Substitutions in a minibinder against a DUF7678 domain

The starting design is an 85-residue helical minibinder set against a DUF7678 domain-containing protein from a marine sediment metagenome.

Target: MYSTLPRNATGDLYRLSGVFEIENVTGSAITGKTNDGLFDIQAVIGRRPMPAGIQGGRISLLRVYDSAGPVVHYNGGWMVLPKPGLHRDLLDSIVKAVA

Starting design: SYKERVKRVLKEMKEEVKKYEGDEDMKEDVENVKGYIKELEEYVEEYKNISEDEQEDLIAYLKINKAEIIEYLENMKRRKEAARQ

Structure prediction before any mutation:
């Protein structure tokens, strides 16, 4: 077990605010955009790791868009794979923030 | 060797894609994955004369991408099967 304490929304929001500007929080759902304005982000983050989460983690839905369309899309399974480089780095940062 | 390990993981990715090449409903998804694998090949080419620790990190990264490719293809197949009902 990576954590001996339950995760909570305040801790997730604090760590995520280091990755992107949070615009809205409704329950487990978070939306925002990167500080450079290039990407819009939508995520659903549970309290516990789950098989339906990215890499078995806490993110069950993640959508990242630029002006041309989705660049990362996970919804219970991969729908748009993150290309190596910038898109993968953003994904990794989001995953690390809520680990 | 490191170079042979990289080639093996990339080959395994291509073999996973091959399992779906006969499925007409999956044609676009197969082409998306083939393009993704090509981008991974280009990414790997940028890494020459790296340390043993960096070599292990790159291999682990490729294995994660292989798992994600498998999950992508399985997910797309499930979605297409569900749409037929």

The binder's second helix lies along target loop residues L81 to P84. Its third helix covers target G77 to M79, and both reach helical target R88. All structures and outcomes here are computed, so experiments might show something different. Each mutant is made from the running best and compared with it. Residues belong to the binder unless marked as the target's.

1. Q: I64, in helix 3, only grazes target Q55 and R88. Rate I64→Y for predicted binding: helps, hurts, or neutral? A: It hurts badly. The model finds no reliable placement for the mutant, perhaps because a large ring crowds the space near target R88. The starting design remains the running best.

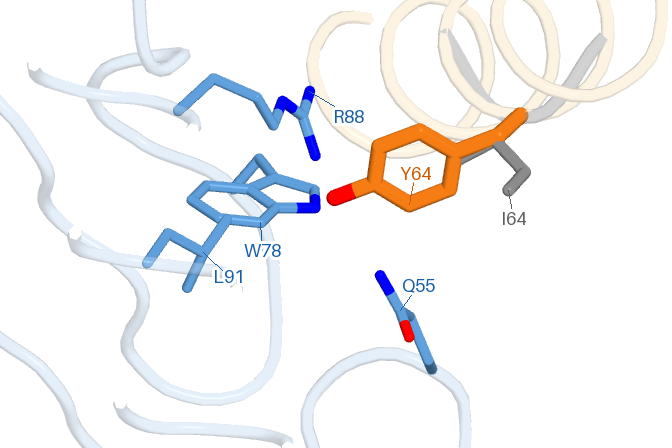
I64→Y overlaid on the earlier pose near target Q55, W78, R88 and L91, with the old side chain gray, the new one orange and target residues blue. These views use one predicted model apiece and draw its polar contacts as dashes; only those that persist from model to model count as bonds in the text.

2. Q: In helix 3, E68 rests on target W78 and forms a salt bridge with target R88, while N75 touches target G77 and hydrogen-bonds to the target W78 backbone. What is the impact of E68→F + N75→S on predicted binding strength? A: It decreases sharply, and no dependable pose emerges. Phenylalanine lacks the charge and serine may be too short for the backbone bond, so either could be responsible.

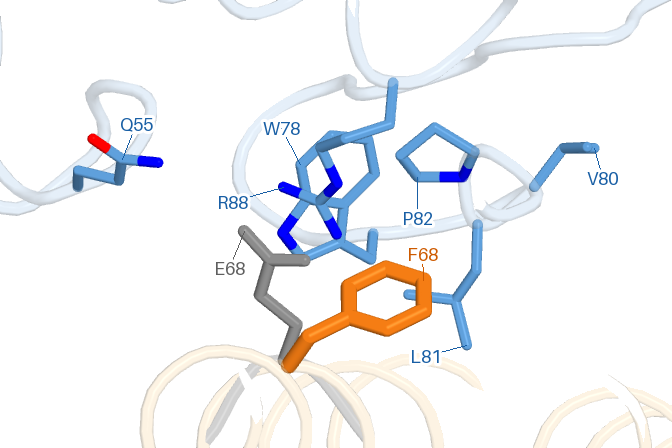
E68→F overlaid on the earlier pose near target W78, L81 and R88.

3. Q: M76, in helix 3, lies against target M79. In the model, does M76→K tighten or loosen the complex? A: It loosens it greatly, leaving the binder's placement uncertain. A charged group replaces a nonpolar one, but that single contact does not explain so large a loss.

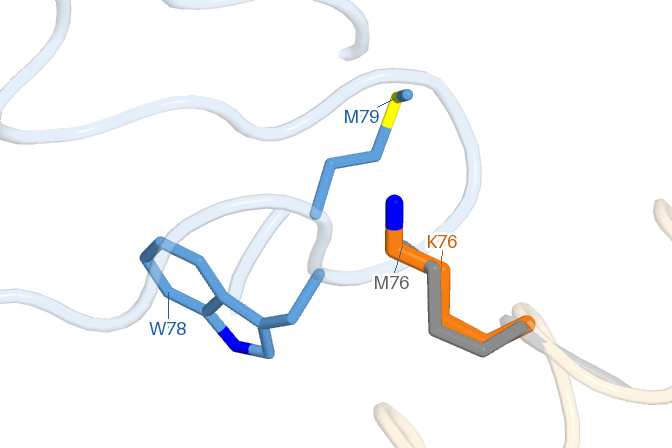
M76→K overlaid on the earlier pose beside target W78 and M79.

4. Q: E71, in helix 3, hydrogen-bonds to target Y74 and touches target Y74, G77 and W78. Is E71→N worth making? A: Probably, yes: a large gain in binding is predicted. N71 gives up target Y74 and G77, stays against target W78 and now hydrogen-bonds to its backbone. The shorter side chain seems to put its polar tip at a suitable distance from that backbone. This mutant becomes the running best.

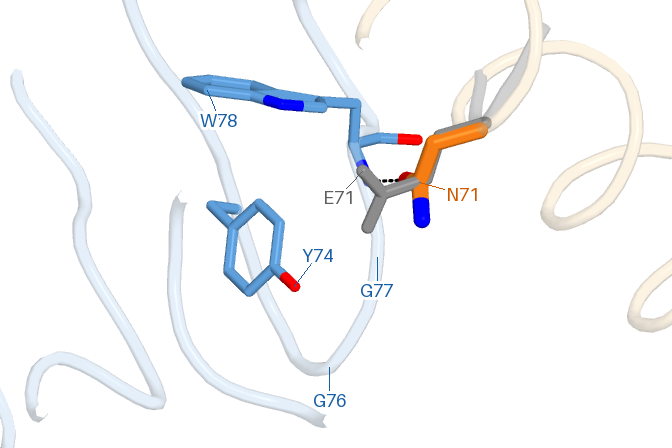
E71→N beside target Y74, G76, G77 and W78.

5. Q: N75 touches target G77 and bonds to the target W78 backbone. Is the effect of N75→D on predicted affinity positive, negative, or null? A: Strongly negative, with no trustworthy pose. Aspartate has nearly the same shape but normally cannot donate a hydrogen bond, so the backbone may need a donor here.

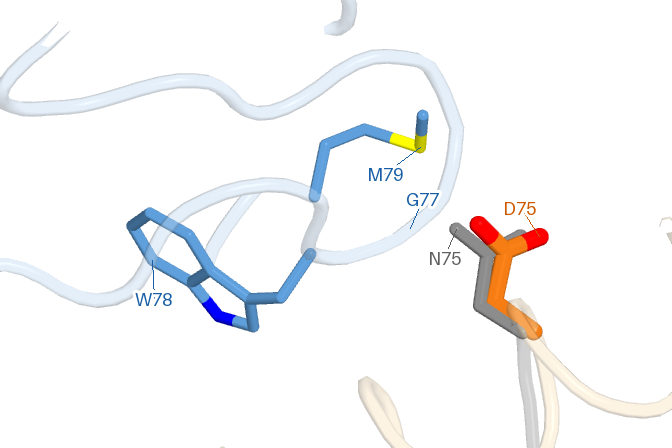
N75→D overlaid on the earlier pose near target G77, W78 and M79.

6. Q: Y43, in helix 2, rests on target P84, while the binder's Q55, in helix 3, has no lasting target contact. Does Y43→L + Q55→K help, hurt, or leave predicted binding alone? A: It hurts considerably. L43 hardly reaches target P84, although Y36 now touches that proline, and K55 stays off the target. Aromatic rings stack well on proline, so losing one is a plausible cause, though the substitutions are not separated.

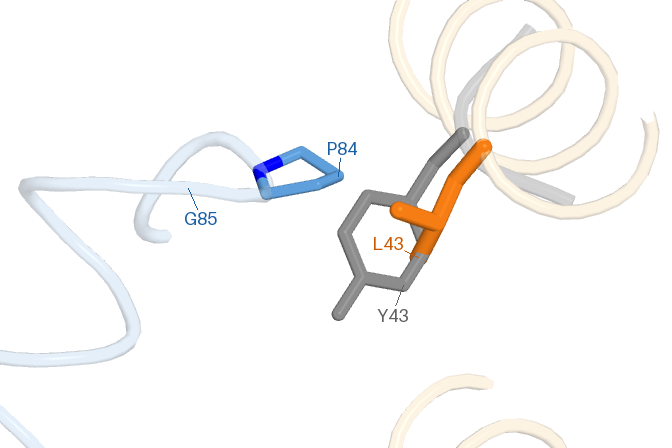
Y43→L beside target P84 and G85.

7. Q: Y36, in helix 2, lies on target L81 and P82 and hydrogen-bonds to the target P82 backbone and target R88. How does Y36→L affect computed binding strength? A: It falls steeply, and the model cannot settle on a pose. Leucine offers neither the flat ring nor the hydroxyl, which probably work together to hold this loop.

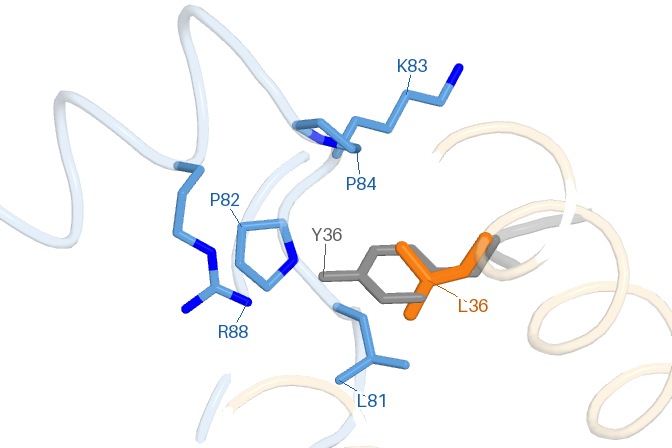
Y36→L overlaid on the earlier pose near target L81, P82 and R88.

8. Q: Y47 sits in a loop with no regular target contact, and M76 lies against target M79. Does Y47→R + M76→K tighten or loosen the modelled complex? A: It tightens it. R47 stays clear of the target, and K76 rests on target M79, presumably through its hydrocarbon stem. The contacts explain neither the gain nor the contrast with mutant 3, which lacked N71 and R47. Both substitutions join the running best.

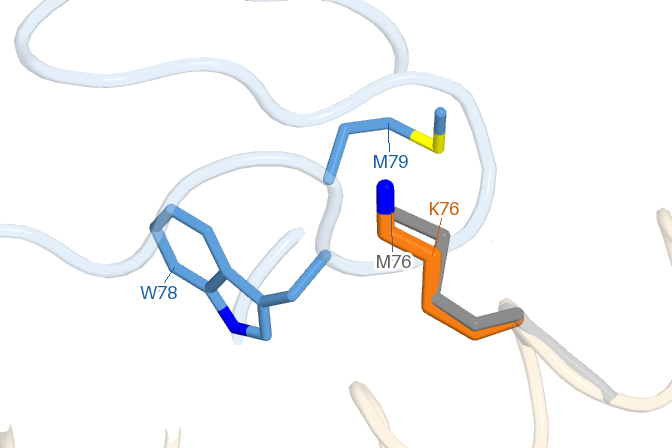
M76→K beside target W78 and M79.

9. Q: N65, in helix 3, hydrogen-bonds to target R88. Would N65→A be worthwhile? A: Probably, since binding is predicted to improve. A65 makes no steady contact and Y36 also loses its bond to target R88, but Y61 gains contact with target P84. Alanine may stabilize the helix or let its neighbours settle closer. It is carried forward.

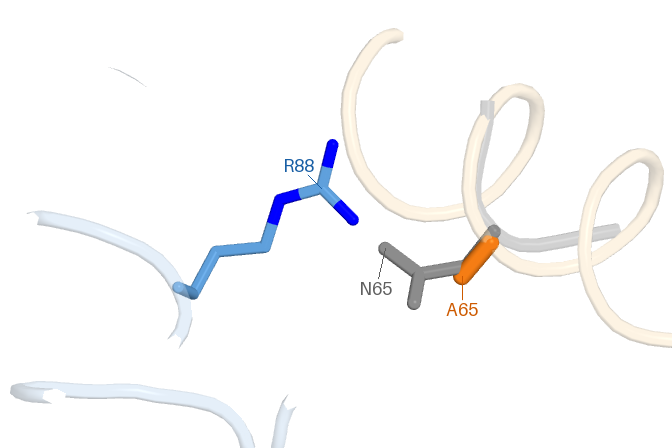
N65→A near target R88.

10. Q: K76 rests on target M79. Is the predicted effect of K76→M on affinity positive, negative, or null? A: Essentially null. Methionine makes the same contact, so either long side chain seems to serve in this background. That hints that Y47→R mattered more in mutant 8, although A65 has arrived since. The running best keeps K76.

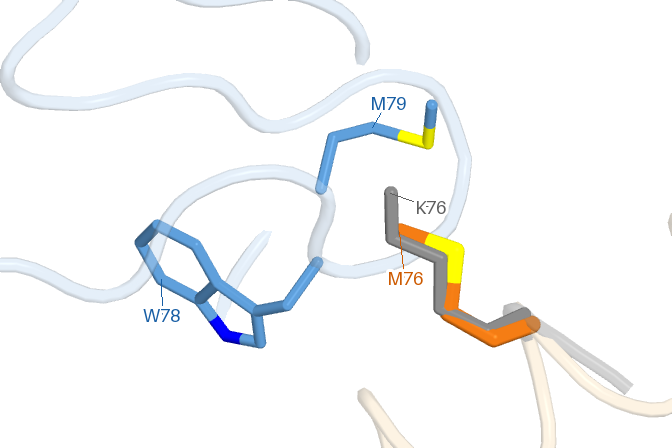
K76→M beside target W78 and M79.

11. Q: E39, in helix 2, touches target K83 and P84 and forms a salt bridge with that lysine. Rate E39→W for predicted binding: helps, hurts, or neutral? A: Neutral. W39 touches both residues without the salt bridge. The ion pair may contribute little, or the broad ring may make up for it. E39 stays.

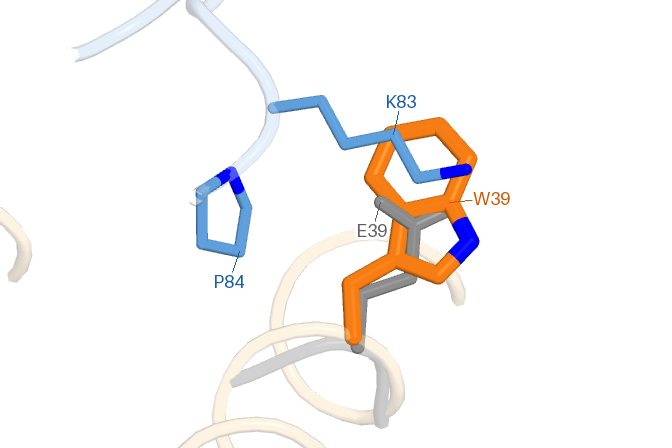
E39→W beside target K83 and P84.

12. Q: E39 pairs with target K83, and Y61, in helix 3, lies against target P84 and R88. What does E39→W + Y61→Q do to predicted binding strength? A: It is about unchanged. W39 sits as in mutant 11, Q61 only brushes target R88, and Y36 regains its bond to that arginine. Since E39→W alone is neutral, the ring at 61 appears dispensable here. Neither substitution is kept.

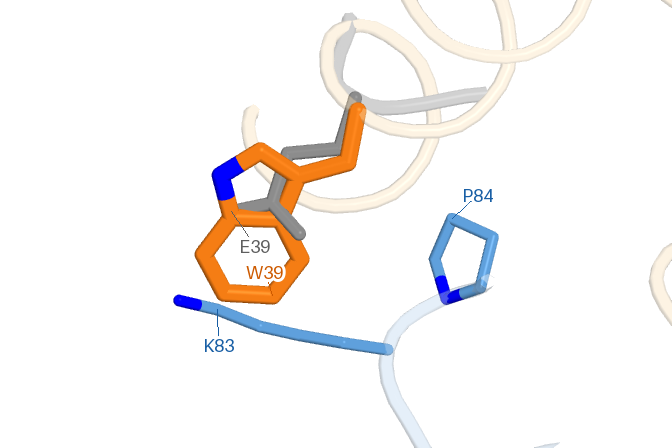
E39→W, one substitution of the pair, beside target K83 and P84.

13. Q: Y43 rests on target P84, and N75 touches target G77 and bonds to the target W78 backbone. In the model, does Y43→L + N75→M tighten or loosen the complex? A: It loosens it greatly. L43 scarcely meets target P84, and M75 keeps target G77 but loses the hydrogen bond. Y36 shifts from target P82 to P84, Y61 leaves target P84, and N71 picks up target G77. The lost ring and the lost backbone bond are both plausible causes.

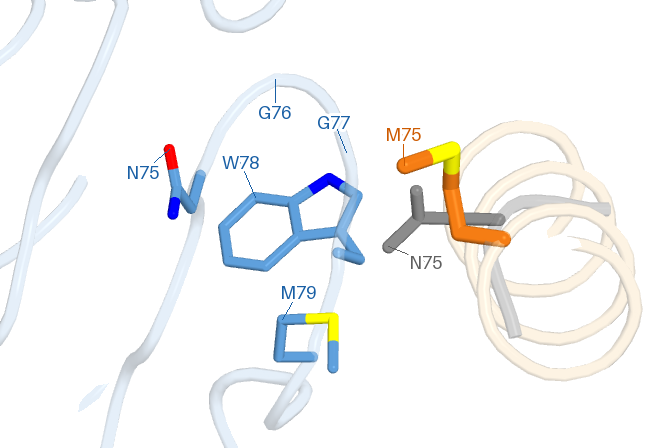
N75→M near target G77, W78 and M79.

14. Q: E68 rests on target W78 and pairs with target R88, while R79, in helix 3, lies on target M79. Is E68→Q + R79→N worth trying? A: Probably not: binding is predicted to fall sharply, and no convincing pose is found. Glutamine keeps the shape but cannot form the salt bridge, and asparagine may fall short of target M79. Their effects cannot be told apart.

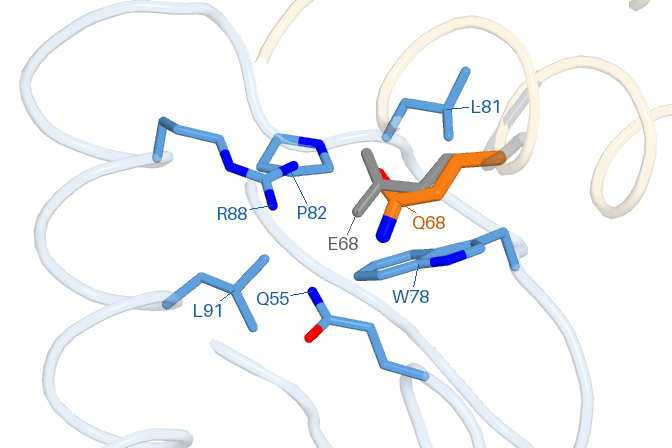
E68→Q overlaid on the earlier pose near target W78, L81 and R88.

15. Q: E39 touches target P84 and pairs with target K83. Is the effect of E39→D on computed affinity positive, negative, or null? A: Close to null. The shorter D39 touches only target P84. With mutant 11, this suggests that the salt bridge adds little. The running best is unchanged.

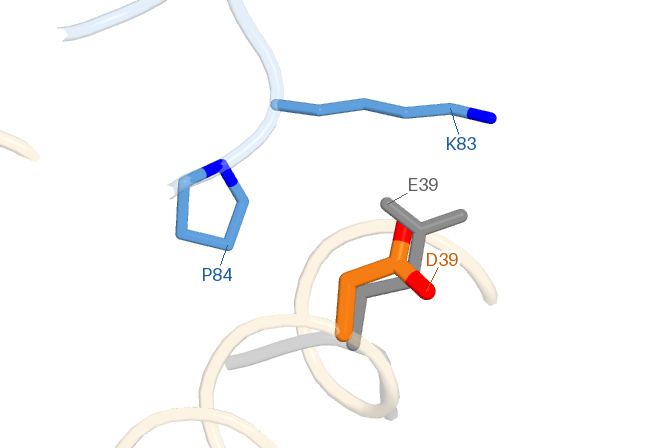
E39→D beside target K83 and P84.

16. Q: Y36 lies on target L81 and P82 and bonds to the target P82 backbone, while E68 meets target W78 and R88. Does Y36→F + E68→K help, hurt, or leave predicted binding alone? A: It hurts severely, and the pose becomes unreliable. Phenylalanine lacks the hydroxyl for the backbone bond, and lysine would put a positive charge beside target R88. Either or both could account for the loss.

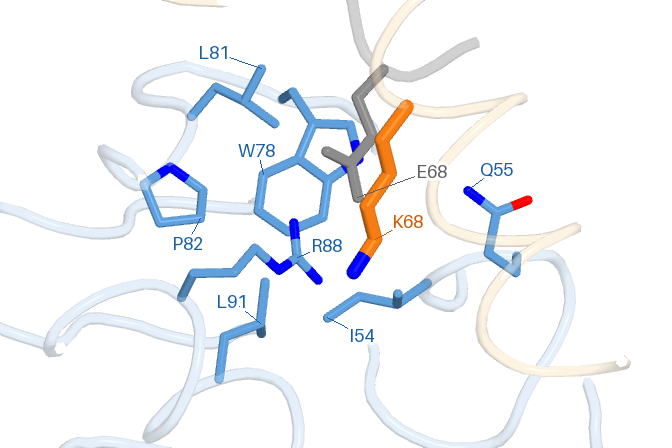
E68→K near target W78, L81 and R88.

17. Q: Y36 covers target L81 and P82 and bonds to the latter's backbone. What is the impact of Y36→W on predicted binding strength? A: It decreases greatly, with no credible placement. An aromatic ring alone seems insufficient: tryptophan is bulkier and cannot put a donor where tyrosine holds its hydroxyl.

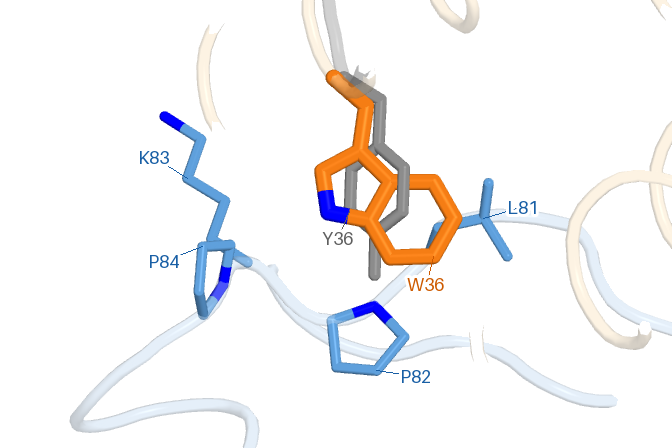
Y36→W overlaid on the earlier pose near target L81, P82, K83 and P84.

18. Q: N71 touches target W78 and hydrogen-bonds to its backbone. Does N71→D tighten or loosen the modelled complex? A: Neither, to any clear degree. D71 keeps both interactions, so this position probably accepts its hydrogen bond, which either residue can do. The gain in mutant 4 therefore seems to reflect length more than charge. N71 stays.

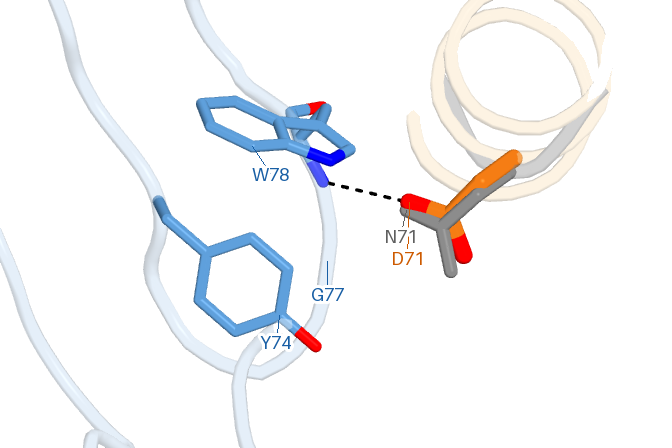
N71→D beside target Y74, G77 and W78.

The overall best is mutant 9, carrying Y47→R + N65→A + E71→N + M76→K. It has a confidently modelled interface and is predicted to bind far better than the starting design.

Final design: SYKERVKRVLKEMKEEVKKYEGDEDMKEDVENVKGYIKELEEYVEERKNISEDEQEDLIAYLKIAKAEIINYLENKKRRKEAARQ

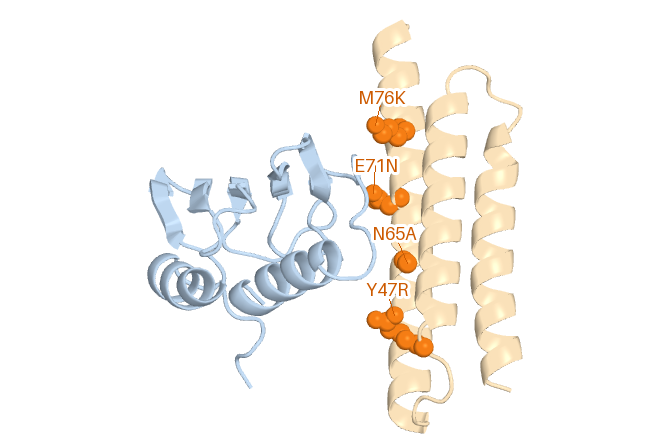
The whole final complex, with the target pale blue, the binder pale orange and side chains that differ from the start as orange spheres.

The predictions favor a binder that grips the backbone of the target loop running from G77 to P84. That means a short hydrogen-bond acceptor at 71, asparagine or aspartate, and asparagine at 75, both facing target W78, with tyrosine at 36 bonding to target P82. They also support keeping E68 opposite target R88 and Y43 on target P84, although these are only changed in pairs. L40, Y72 and R79 supply further packing, but none is tested alone.

The model allows more freedom at 39, at 61 and, in the improved background, at 76, and it prefers alanine to asparagine at 65. It disfavors tyrosine at 64, aspartate at 75, and leucine or tryptophan at 36.